# A nanobody against an actinomycete carrier domain

The target was a carrier domain-containing protein from Actinomycetes, and the sequence used may represent a single domain of it. The site was a largely helical surface with a hydrophobic centre, bordered by polar residues and exposed backbone.

Target sequence: MQSETQSMIENVARKNLARVLESDVAPGDLDLDTDLAGDYGLTSLNKVVFLMSACDEAGVSLASFTEPDVAGMTTLREVTEALTRHAGEVA

Starting nanobody (VHH): QLQLVESGGGLVQAGGSMRLSCAASGSIITDLMGWHRQAPGKQRELVAAILGDDTNYDDSVKGRFTISRDNTKNTVYLQMNSLKVEDTAVYYCARLAFVGGHLYEYWGQGTQVTVSS

Computed backbone of the complex, before any changes:
Amino acid sequence: MQSETQSMIENVARKNLARVLESDVAPGDLDLDTDLAGDYGLTSLNKVVFLMSACDEAGVSLASFTEPDVAGMTTLREVTEALTRHAGEVA
Amino acid sequence: QLQLVESGGGLVQAGGSMRLSCAASGSIITDLMGWHRQAPGKQRELVAAILGDDTNYDDSVKGRFTISRDNTKNTVYLQMNSLKVEDTAVYYCARLAFVGGHLYEYWGQGTQVTVSS
């Protein structure tokens, strides 16, 4: 069952990705499965900035993420799923 | 534990310039360093970030603010030019680093910047 929490977190992730990409692409037009680095050009700096702001807005502790987790999240879908998994954990 | 100490804030007239410094107690060479600000009644927002040679700026400060660092002094700077009243805020230095395999944020205590008209 998709939840209001899942929908909220996807919207948070989309908004924060759009902000760091500095493009005219609306958050709703971002593709969940497009490669962040290769196709959207997300730099390492901007990936971390994106995660920081998305975690803050979603109420997810940044410490929930390991180095392999950060490296392994290559799509917006994977970021959304990771944020959803950690949502509701007390920081 | 890494400590971050901001300095350089104060009162400045609109159109003026100010440079903030943030001294770290350990090496910052591999970390994302940044400046955030929080104005009265607003949420804290990212102003500028630096990782290696890459930088990121909030649209509201592009062309006016410059982030830089001196790795030999473990210090990050924010040069603020053409200051506006809306730049008034507490400015925080931040460090994002993997420690024990997990991503952590470290924050300074903040320095007040007040821009008067």

All structures and changes in binding described here were computed, not measured. Residues are numbered sequentially along each chain, not by an antibody scheme. Each design was made from the best one so far, called the baseline, and compared with it.

## CDR2 and the helix around target L45

The first design carried A49L, at a CDR2 alanine that only grazed the target's L45 and V49. The model suggested that the mutation left affinity lower than before. No reliable pose emerged, so contacts could not explain the loss.

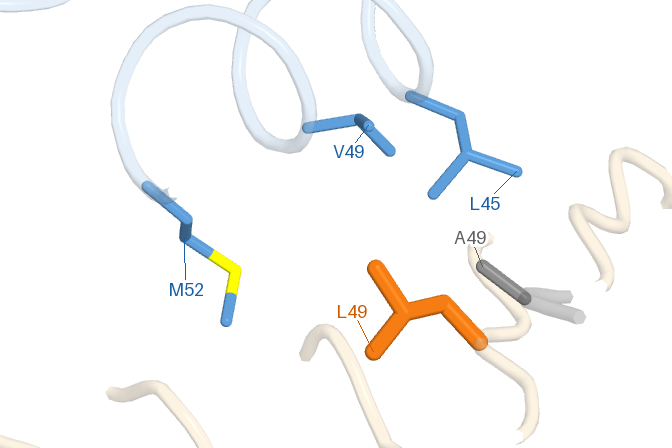
A49L beside target L45, V49 and M52, with the old side chain in gray, the new one in orange and the target's residues in blue. These views use one predicted model apiece and draw its polar contacts as dashes; the text goes by what most predictions agree on, which may be fewer bonds.

L51V shortened a CDR2 leucine that rested against target S44 and L45. With it applied, predicted binding was greatly reduced. The variant could not be placed with confidence, but valine may have lacked the reach to cover both residues.

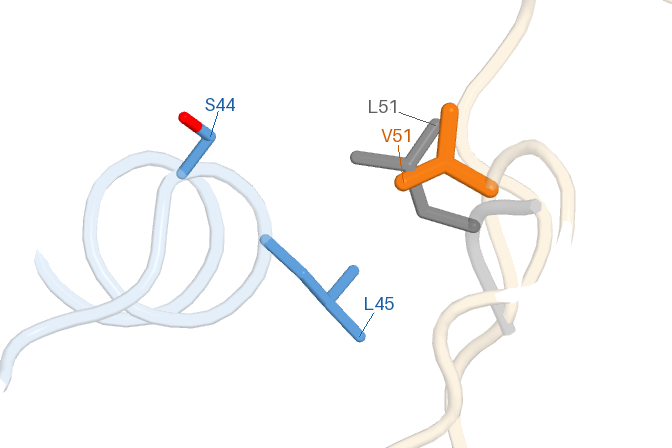
L51V with target S44 and L45.

N56R replaced a CDR2 asparagine that lay against target L45 and hydrogen-bonded to N46. This variant's computed binding was stronger than the baseline's, and the mutation was carried forward. Arginine kept both contacts, added packing against target V20 and V49, and hydrogen-bonded to the backbone of R19 and V20. Its length probably let it cross hydrophobic surface while delivering a polar tip to the neighbouring helix.

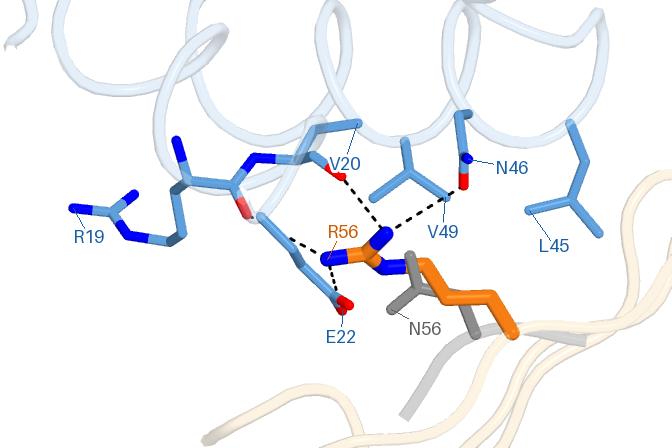
N56R among target R19, V20, E22, L45, N46 and V49.

On the new baseline, L51A cut the leucine covering target S44 and L45 back to a methyl group. The model put affinity far lower than before. Alanine still met L45 but no longer S44, consistent with a need to span both.

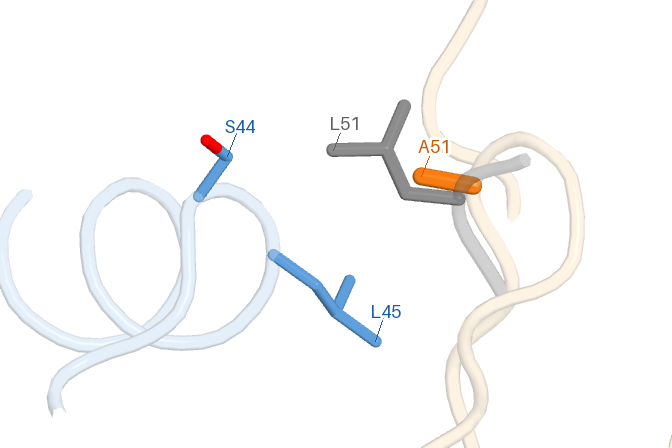
L51A next to target S44 and L45.

## The hydrophobic centre and its flanks

In CDR3, L96V trimmed a leucine that, in this baseline, leaned on target M52. Binding was predicted to be enhanced, and the design became the baseline. Valine touched target V48 as well as M52, so a more compact side chain may have settled better against this helix.

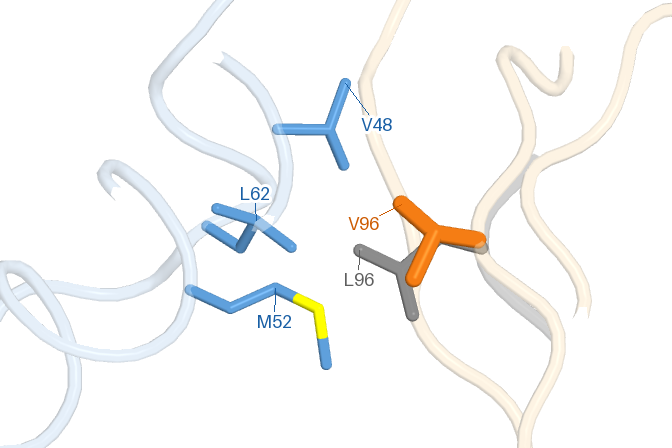
L96V facing target V48, M52 and L62.

The next design combined L51P, at the leucine on target S44 and L45, with R56L. In this baseline the arginine hydrogen-bonded to target R19, V20 and N46, lay against V20 and L45, and formed a salt bridge with E22. The pair's modelled binding was far weaker than the baseline's. Proline touched target L45 and V49, the new leucine touched only V20, and contacts shifted elsewhere, including a new salt bridge from binder R44 to target D56. Losing the arginine's polar bonds plausibly hurt, although proline could also have strained CDR2.

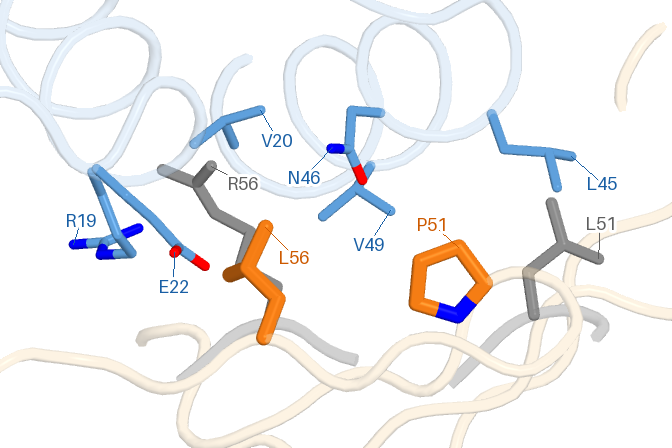
L51P and R56L near target R19, V20, E22, L45, N46 and V49, with the old binder laid onto the new pose.

L32D changed a CDR1 leucine lying on target L45 and V48, while H102Y changed a CDR3 histidine hydrogen-bonded to the backbone of target A63. The model suggested that together they left affinity much lower. There was no dependable pose. Burying a carboxylate on a hydrophobic patch is generally costly, and tyrosine may not have reproduced the histidine's bond, but neither effect was isolated.

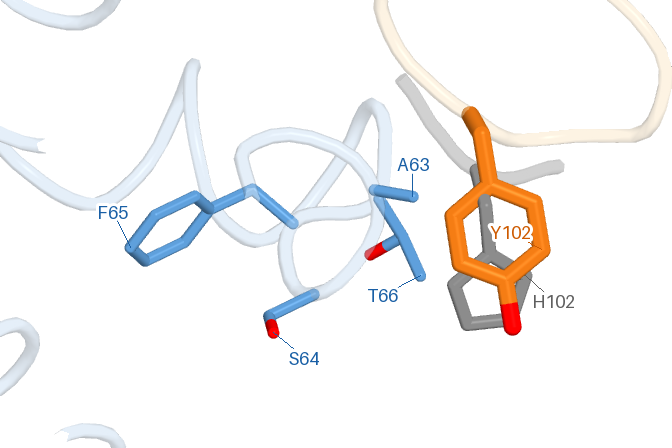
H102Y alongside target A63, S64, F65 and T66.

V96A and E105D shortened two CDR3 residues, the valine contacting target V48 and M52 and the glutamate contacting L62. With both applied, expected binding was enhanced, and both were kept. Alanine only brushed V48 and M52, while aspartate stayed against L62. These contacts did not account for the gain, which could not be assigned to either mutation alone.

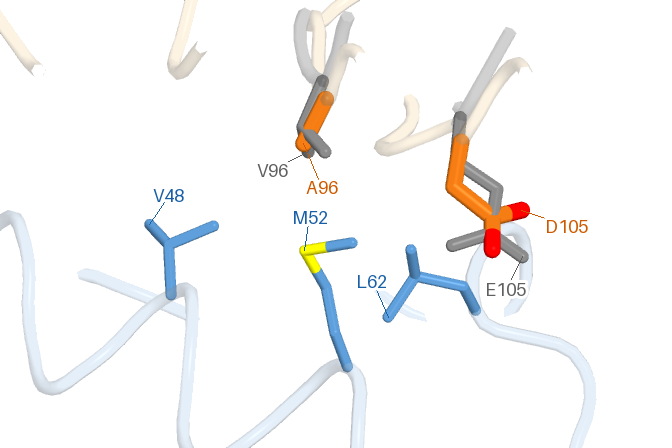
V96A and E105D with target V48, M52 and L62.

## The rims at target S44 and T66

L51G removed the side chain covering target S44 and L45, and D54E lengthened a CDR2 aspartate that touched L45. This variant was computed to bind more weakly than the baseline. Glycine scarcely reached L45, whereas glutamate lay against target T43 and L45 and hydrogen-bonded to T43. The new contacts may have partly offset the missing leucine, though D54E was never tried alone.

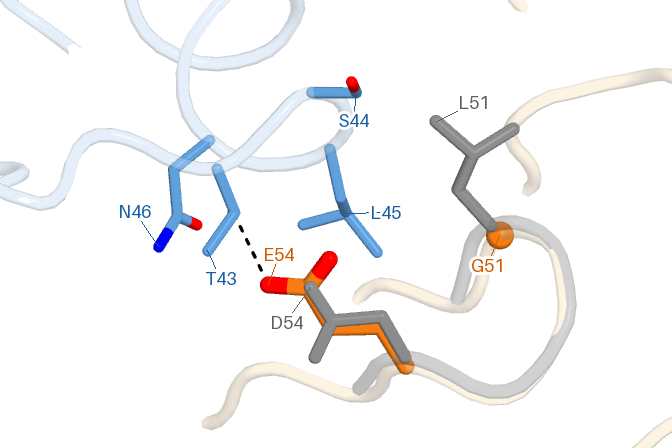
L51G and D54E beside target T43, S44, L45 and N46.

L51I put an isomer in place of the leucine on target S44 and L45. It came with H102M, at the histidine that bonded to the target's A63 backbone and rested on T66. The model indicated much lower affinity. Isoleucine retained only L45, and methionine touched target S64 and T66 without the hydrogen bond. Either loss could have been responsible.

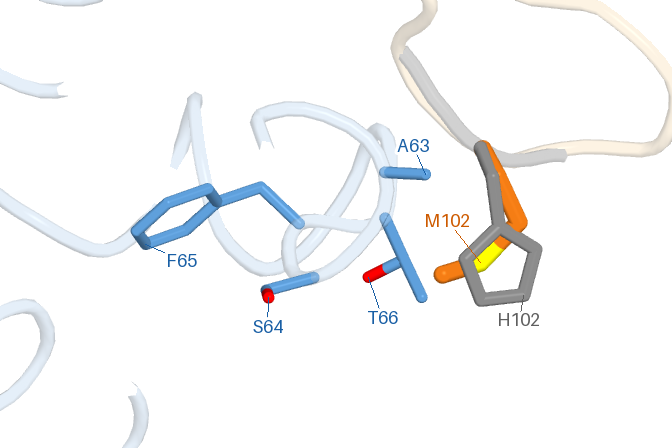
H102M against target A63, S64, F65 and T66.

F98K put lysine in place of a CDR3 ring seated on target T66, E67 and V70. With this mutation, predicted binding was sharply reduced. The nanobody adopted a different pose, in which lysine made no lasting contact with the target. The ring had probably helped to anchor CDR3.

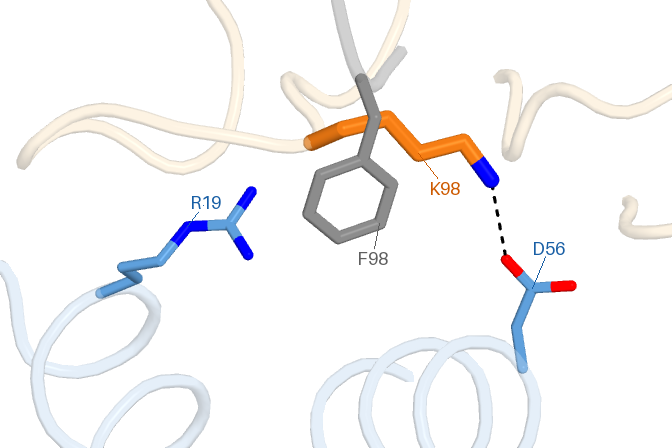
F98K with target R19 and D56, the old binder laid onto the new pose.

L32M altered the leucine on target L45 and V48. Alongside it, L103V altered a CDR3 leucine that touched target L62 and paired its backbone with A63 and F65. Modelled binding was far weaker than the baseline's. Both new residues kept those contacts, methionine adding target M52 and valine adding packing against F65, but binder F98 lost its hold on target T66 and V70, and binder R56 shifted from L45 to V49. These disturbances may have outweighed the local gains.

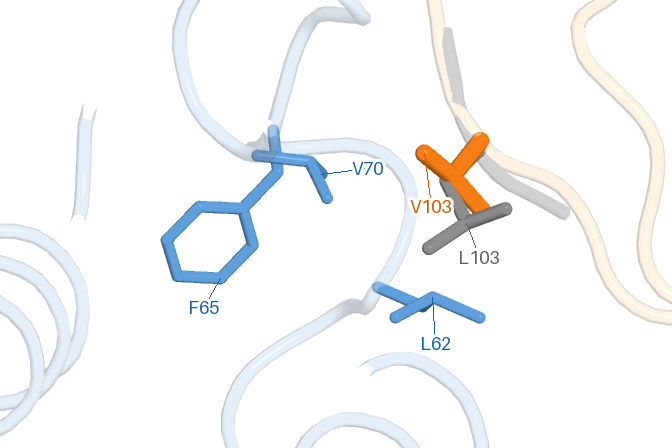
L103V near target L62, F65 and V70.

H102G removed the histidine side chain that bonded to the target's A63 backbone and lay on T66. The model suggested that this left affinity far lower. Glycine hardly touched target A63 and F65, and the neighbouring binder G101 lost its backbone hydrogen bond to target E67. The histidine thus seemed both to grip the target and to support its own loop.

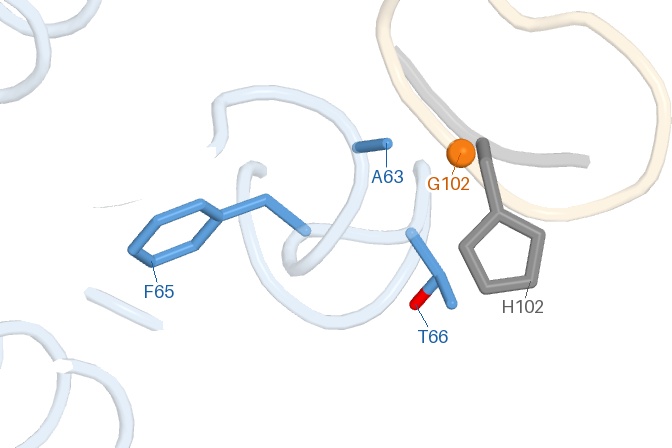
H102G beside target A63, F65 and T66.

F98N exchanged the ring on target T66, E67 and V70 for a small, neutral amide. Binding was predicted to be greatly reduced. No trustworthy pose was found, but the result, like that for lysine, suggested a need for a broad nonpolar surface here.

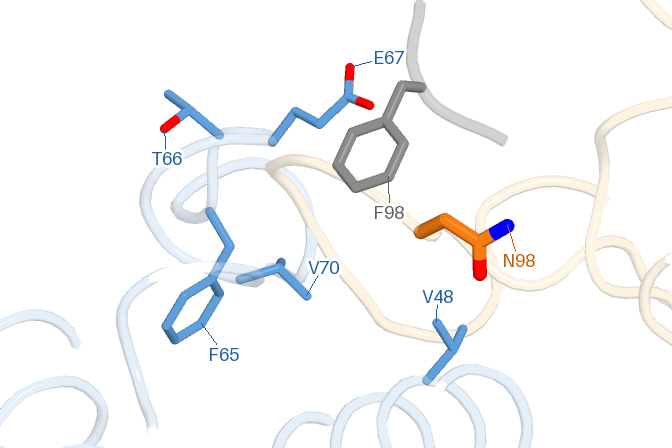
F98N near target V48, F65, T66, E67 and V70, with the variant laid onto the earlier design's pose.

L51F introduced an aromatic ring where leucine met target S44 and L45. This variant's computed binding was about on par with that of the baseline, which was retained. Phenylalanine touched both residues, unlike the other replacements that could be placed. Covering the pair apparently mattered more than having leucine itself.

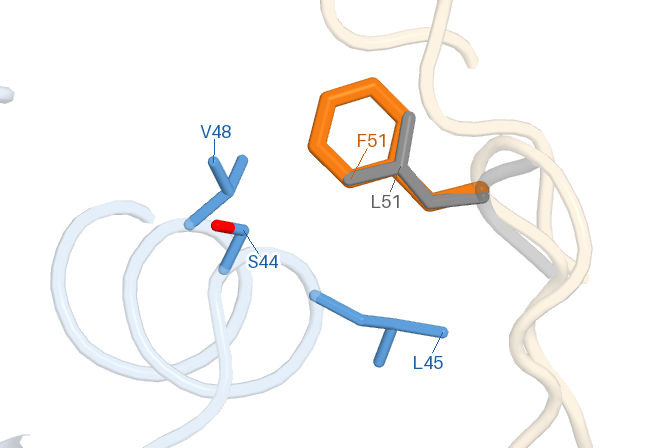
L51F with target S44, L45 and V48.

G101H added a side chain to the CDR3 glycine whose backbone hydrogen-bonded with that of target E67. The model placed affinity lower than before. The bond persisted, so contacts did not explain the decline, although the loop may have relied on glycine's conformational freedom.

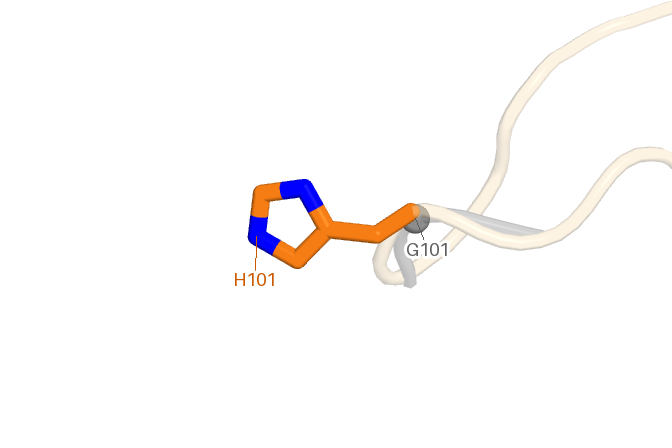
G101H, with no target residue close enough to be drawn.

## The interface as a whole

The best design overall carried N56R, L96A (by way of valine) and E105D. It was predicted to bind far better than the starting nanobody, and its interface was modelled with confidence.

Final sequence: QLQLVESGGGLVQAGGSMRLSCAASGSIITDLMGWHRQAPGKQRELVAAILGDDTRYDDSVKGRFTISRDNTKNTVYLQMNSLKVEDTAVYYCARAAFVGGHLYDYWGQGTQVTVSS

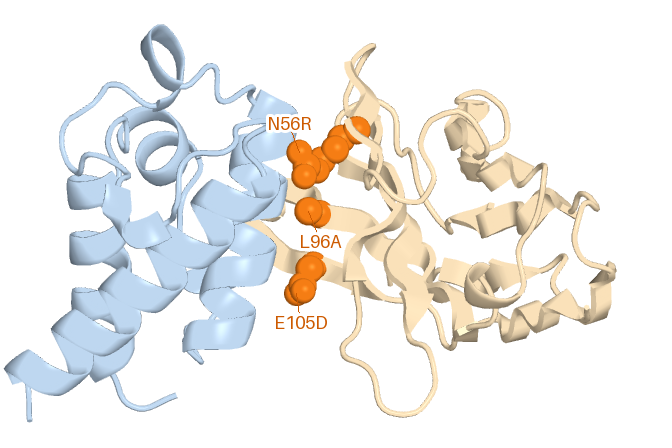
The final complex, with the target in pale blue, the binder in pale orange and the side chains that differ from the start as orange spheres.

Around target L45, the predictions favoured a hydrophobic side chain at binder position 51 that also reached S44, either leucine or phenylalanine. They favoured arginine at 56, linking target N46 to the backbone of R19 and V20. In CDR3, they favoured the ring of F98, the hydrogen-bonding histidine at 102 and glycine at 101, with the loop's backbone paired to target A63, F65 and E67. Position 96 did better with a side chain smaller than leucine, although alanine was tested only together with aspartate at 105.

The predictions argued against leucine at binder position 49, short or β-branched residues at 51, and charged or polar replacements at 98. The leucines at 32 and 103 also seemed best retained, though that evidence came only from paired mutations.